User: The target is a YdhG-like domain-containing protein from Marinomonas.

Target sequence: MTSPVSNFIDHYIQHAASAMRDDLHEIIDIMTLIAPDAELSFDLGIPYFQQESDWLFGVAARQDHLCIYFSDTSLFYSFAQRLNHAQFGENCLRFHRLNEINVNVFTELLSQIKASAVKRNRERQAHHLH

Starting nanobody, numbered sequentially: QVQLVESGGGVVQPGRSLRLSCAASGFTVSSYIMGWYRQAPGKQRELVASIDPDTGIGYYADSVKGRFTISRDNSKNTMYLQMNSLKPEDTAVYYCAKFGDPEVIFEPPVWGQGTQVTVSS

Predicted structure:
């Protein structure tokens, strides 16, 4: 695993606060499992996943919290009550440590974002056939 | 309005150095992930380096690690790319980019107009 992207990712994780390094690894692993056909990229200055030129989600480590970015924020309202220790912004989910949130609900949100992207891509390709 | 203006490109011989500048307006460079991309003829635009908004730590593509240094001067609201030991393979149009703010709406990068770097004998 010596791709240019994996070197950016490894370097990014290495420079994150030590408390968040394992969380970053686990989040990226979860994202990989949810979107196995997606490409892991660093083109936005953070680890993020894209599929067929559309980004899906990404993760950033800040000084004292993690930020999860989503390509589709329409689901945020419906998940807010189920992720009690996380804060929803306009396009991101913020929390201090992964073990502070319900990972099963987080994984469900990622799965629905992936499904939304697949649906959008099917609709786009249907339009191009005209 | 957000604007990024690159400068400092030129034609140089292999082994020489250049410093690119990215003057920003409409936002504060220390509040966002910033980066440098390049696009060689016939190739896709690729990330060269990015800089963490909080720590100022740079992240680099393997092809430039050890030769290029990303930095910023917050008092001038300007980001830099110091390019040492230039190779013909570094020939490209170089773009600076502003990435999303984790505290606000995440959006696609905003690009500058680009500056040409040509490394040839």

Advisor: Every structure and outcome here reflects a computational prediction of the interface, not a laboratory measurement.

User: The first trial is P53D, at a CDR2 proline with no stable target contact. What happens?

Advisor: The mutation is predicted to be neutral, so the parent sequence stays. D53 only grazes target R62, probably too lightly for their opposite charges to matter.

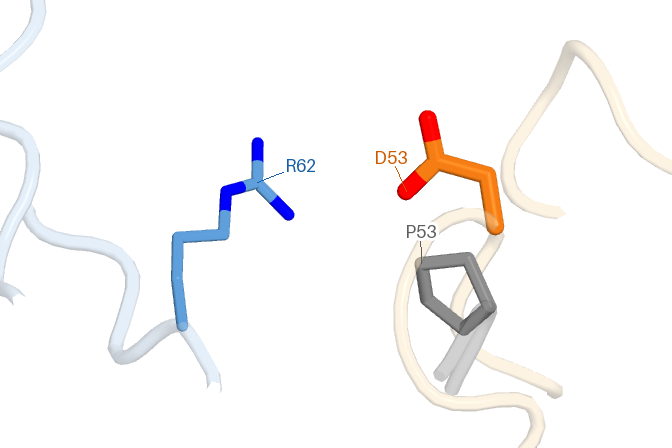
P53D beside target R62, with the old side chain gray, the new one orange and target residues blue. The close-ups each come from a single predicted structure, whose polar contacts are dashed; a bond that most other predictions lack is treated as absent in the text.

User: What about I57V with I105L? I57 rests on target H15, and I105, in CDR3, on target E90 and N91.

Advisor: Predicted binding is about the same. V57 still meets target H15, while L105 lies against target Y69. Both positions seem to tolerate a similar aliphatic side chain.

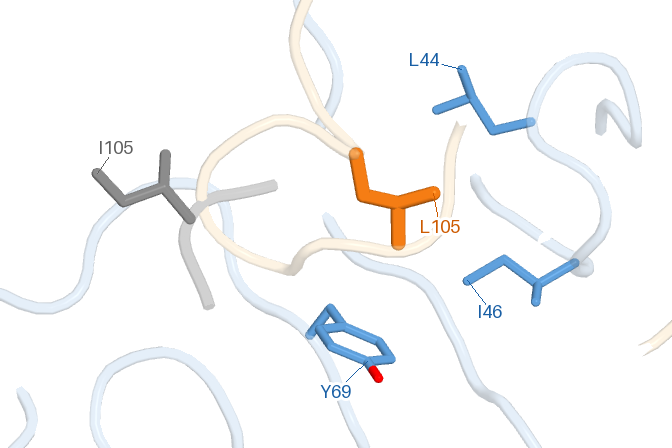
I105L with target L44, I46 and Y69.

User: In CDR3, E103 hydrogen-bonds to target H65 and forms a salt bridge with target R94. How does E103Y fare?

Advisor: It scores below the parent sequence. No reliable pose emerges, but a bulky ring may fit this polar spot poorly.

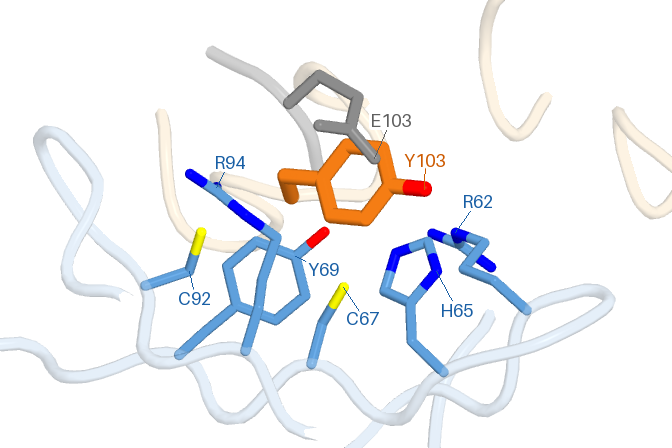
E103Y overlaid on the parent pose, near target H65, Y69 and R94.

User: And Y59R with F99Y? Y59, in CDR2, touches target F8, H11, Y12, H15 and F42; F99, in CDR3, touches target L44 and G45.

Advisor: The pair is predicted to be strongly deleterious, and its placement is uncertain. Arginine may be a poor match for that aromatic patch, though either mutation could be responsible.

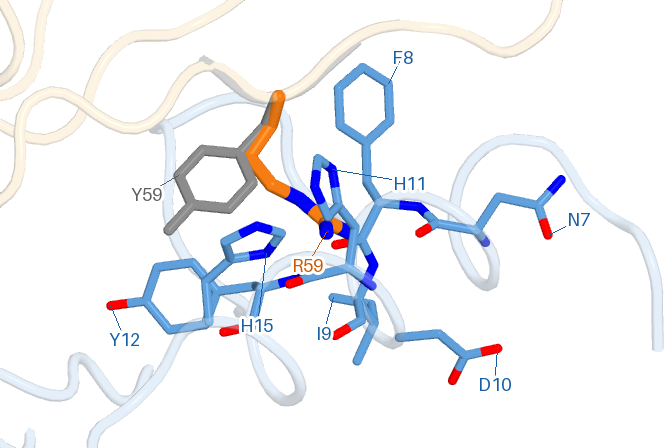
Y59R overlaid on the parent pose, near target F8, H11, Y12 and H15.

User: E107, in CDR3, has no consistent target partner. Does E107T matter?

Advisor: Expected affinity hardly changes. Threonine finds no partner either, which likely explains why.

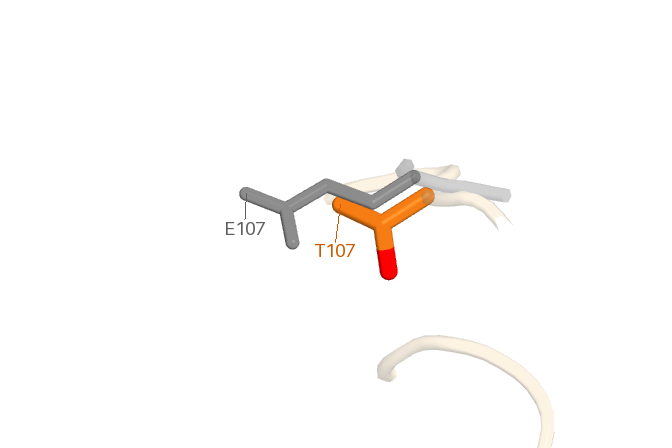
E107T, with no target residue close enough to draw.

User: Suppose F99Y comes with I57L, changing the residues against target L44, G45 and H15?

Advisor: Predicted binding is much weaker, with no dependable pose. Both trials containing F99Y fare badly, casting suspicion on its added hydroxyl, but neither isolates it.

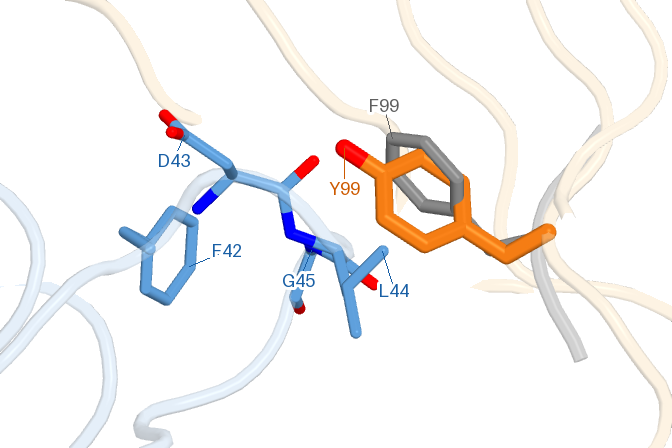
F99Y overlaid on the parent pose, beside target D43, L44 and G45.

User: How about G58R with F99R? G58, in CDR2, skims target H11, while F99 sits on target L44 and G45.

Advisor: This scores level with the parent sequence. R58 makes no lasting contact. R99 packs against target L44 and forms a salt bridge with target D43, also hydrogen-bonding to its backbone. Binder F106 gains target Y48. The polar bonds may compensate for the lost ring.

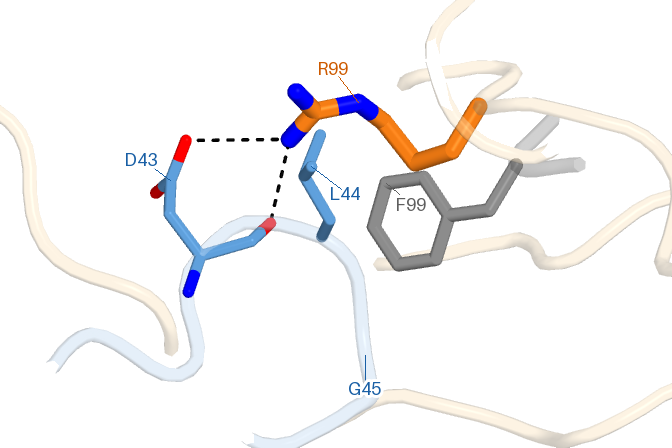
F99R with target D43, L44 and G45.

User: What do I33V and S50L do? I33, in CDR1, leans on target G45; S50, in CDR2, brushes target F42 and G45.

Advisor: They are expected to reduce affinity sharply. The binder cannot be placed confidently. Leucine may crowd the target loop, although the shorter valine could contribute.

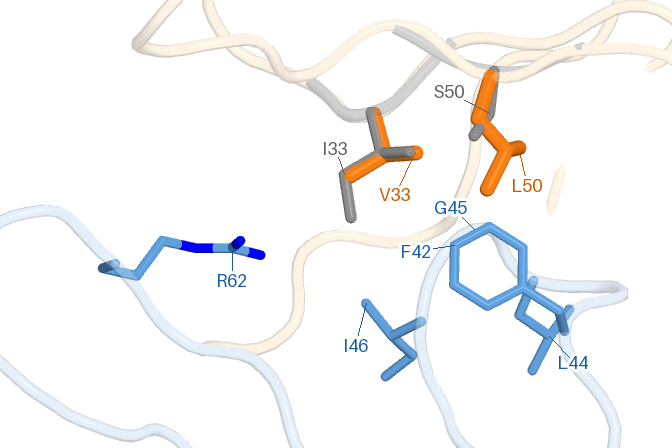
S50L and I33V overlaid on the parent pose, near target F42 and G45.

User: And F99R with E103M? The old residues contact target L44 and G45, and target H65 and R94, respectively.

Advisor: Together they are predicted to be neutral. R99 lies against target D43 and bonds to its backbone; M103 meets target N91 through packing and a backbone hydrogen bond. Binder I33 gains target L44, and binder K65 gains target H11. The salt bridge at 103 therefore seems dispensable in this combination.

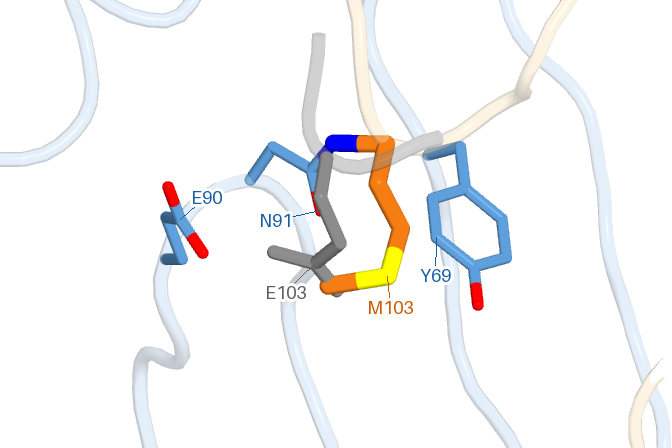
E103M with target Y69, E90 and N91.

User: What about I33H with G58N, where I33 touches target G45 and G58 grazes target H11?

Advisor: Predicted binding is essentially unchanged, so the parent sequence is still the starting one. H33 contacts target F42 and G45, while N58 has no steady partner.

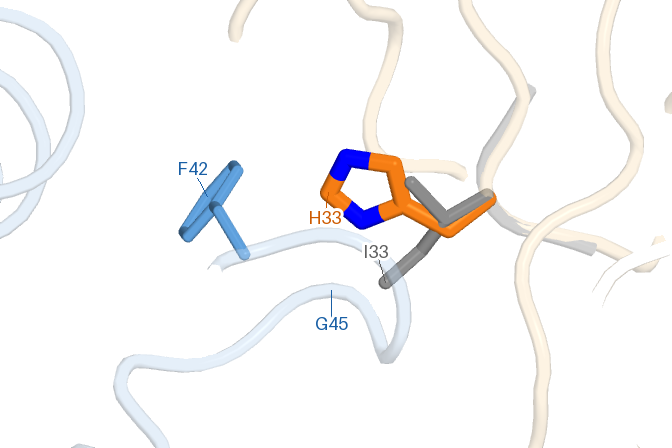
I33H with target F42 and G45.

User: And I33H alone, replacing that isoleucine on target G45?

Advisor: It is predicted to be beneficial and enters the parent sequence. H33 rests against target L44 and G45, and binder framework residue Y37 adds a hydrogen bond to target D43. The flat, polar ring may suit this loop better, an advantage that G58N apparently offsets.

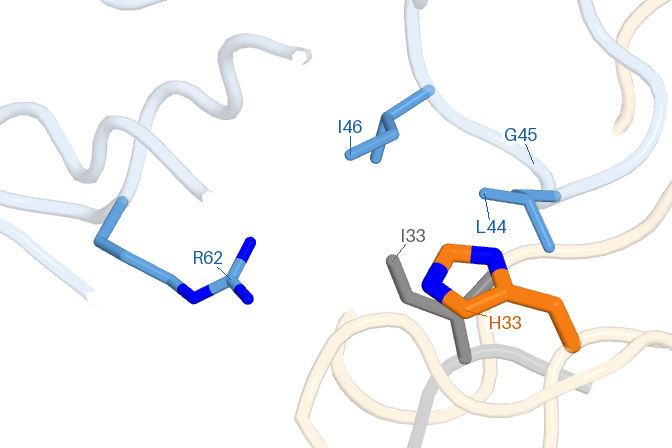
I33H with target L44, G45, I46 and R62.

User: How do D101N and P102S fare in CDR3? D101 has no stable contact; P102 now touches target I46 and Y69 and has a backbone hydrogen bond with target N91.

Advisor: The pair is predicted to boost binding, and both join I33H in the parent sequence. N101 remains unengaged, while S102 makes a backbone hydrogen bond with target Y69. Target R62 gains a hydrogen bond with binder H33 and a salt bridge with binder D52, and binder Y37 bonds to the backbone of target D43. Some packing is lost, including binder H33 against target L44. Removing proline may let the loop settle differently, but neither mutation can be credited alone.

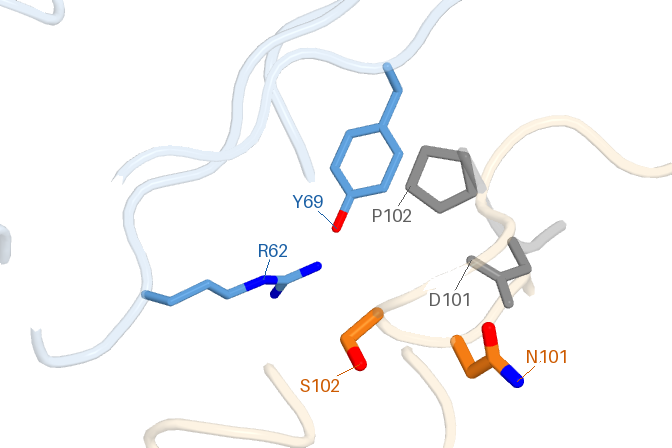
P102S and D101N with target R62 and Y69.

User: What about S102Y with I105M? S102 has that bond to target Y69, and I105 now lies against target I46 and Y69.

Advisor: This scores far below the parent sequence. The pose shifts, with Y102 contacting target L44, I46, W55, Y69 and N91 while M105 disengages. Binder H33 and D52 lose their bonds to target R62, suggesting that the new packing comes at the expense of a better arrangement.

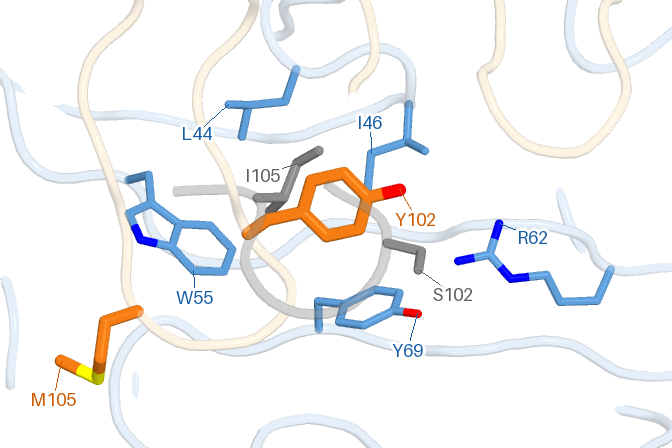
S102Y and I105M with target L44, I46, W55, R62 and Y69.

User: And F106M with P108I, in CDR3? F106 sits among target L44, Y48, W55, L56, F57, Y69, F70 and S71; P108 touches target W55.

Advisor: They are predicted to diminish binding. M106 reaches only target L44 and W55, and I108 has no persistent contact. Methionine probably fills this aromatic pocket less fully, though losing the proline may also matter.

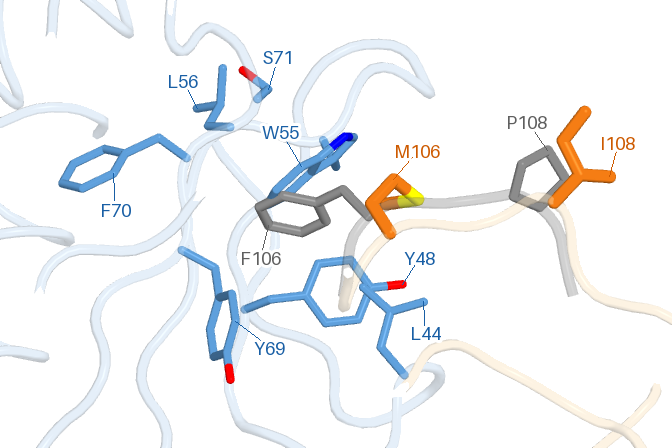
F106M and P108I with target L44, Y48, W55 and Y69.

User: S50 lightly touches target F42 and G45. What does S50D do?

Advisor: Predicted binding is far weaker. D50 presses against target F42. Binder E103 gains a backbone hydrogen bond with target N91, but binder H33 loses target R62, and binder F106 loses target L56 and F57. A larger, charged group probably sits badly in this tight, nonpolar space.

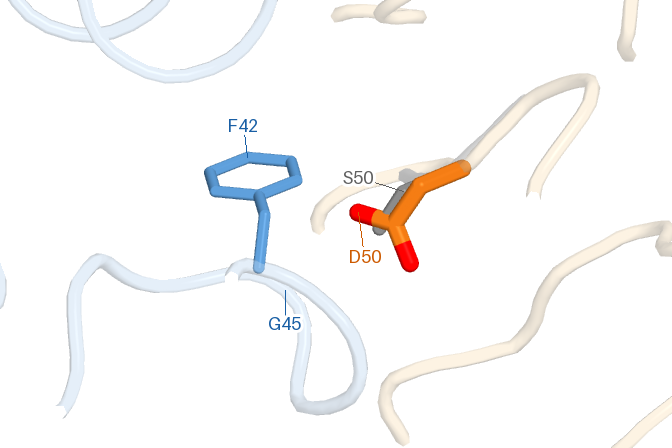
S50D with target F42 and G45.

User: How about F99L with V104I, in CDR3? F99 now rests on target D43 and L44, and V104 just reaches target N91.

Advisor: The combination is expected to reduce affinity. Both residues keep their partners, so local contacts do not explain it. Elsewhere, binder H33 again loses target R62 and binder F106 loses target L56 and F57, suggesting an indirect effect.

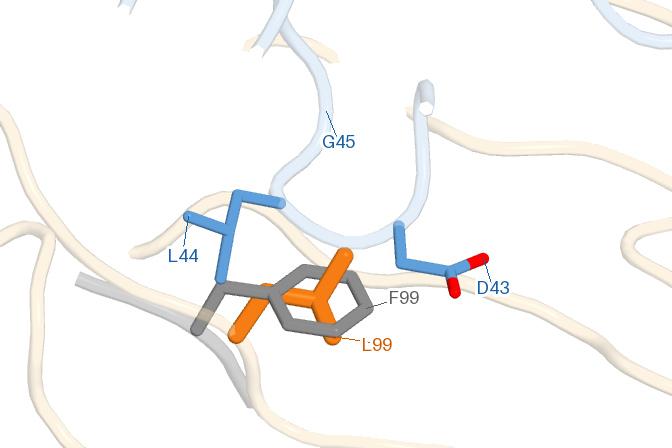
F99L with target D43, L44 and G45.

User: E107 now brushes target L44 and W55. What happens with E107F?

Advisor: It is predicted to be highly deleterious. F107 packs against both, and binder I105 gains target W55. However, binder F106 loses target Y48 and L56, and binder Y37 loses a hydrogen bond to target D43. The added ring may partly unseat its neighbor.

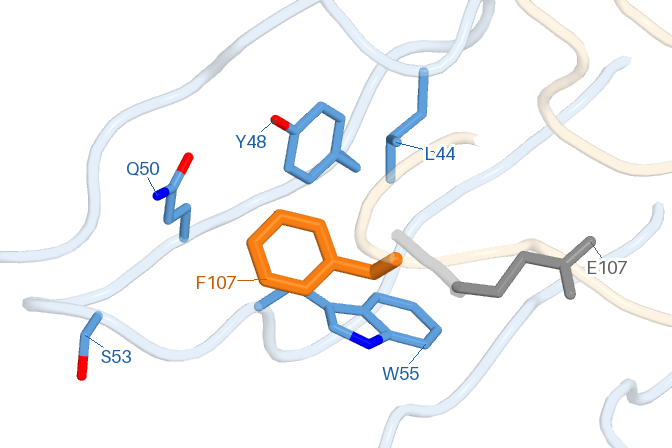
E107F with target L44, Y48 and W55.

User: Which design ranks highest, and what does this target want from a binder?

Advisor: The design carrying I33H, D101N and P102S scores far above the start and has a confidently predicted interface.

Its sequence: QVQLVESGGGVVQPGRSLRLSCAASGFTVSSYHMGWYRQAPGKQRELVASIDPDTGIGYYADSVKGRFTISRDNSKNTMYLQMNSLKPEDTAVYYCAKFGNSEVIFEPPVWGQGTQVTVSS

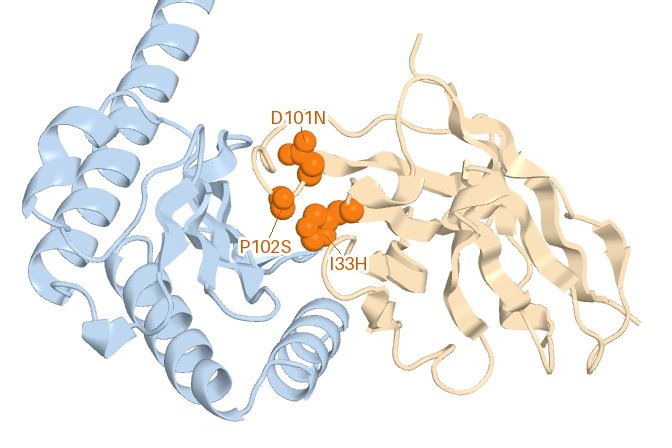
The whole complex, with the target pale blue, the binder pale orange and side chains differing from the start as orange spheres.

The predictions favor aromatic anchors on the binder: Y59 against target F8, H11, Y12, H15 and F42, and F106 in the pocket around target Y48, W55 and Y69, supported by nonpolar I105 and P108. They also favor polar links, from binder H33 and D52 to target R62, binder Y37 to target D43, and binder S102, alongside N101, to target Y69.

Binder position 50 appears to need a small side chain, and 99 accommodates phenylalanine or, in the combinations tried, arginine. The predictions disfavor S50D, E103Y and E107F individually, and the pairs containing F99Y, S50L, S102Y, F106M or F99L, where the blame remains uncertain. Extra bulk seems best avoided wherever it disturbs binder F106 or the bonds to target R62.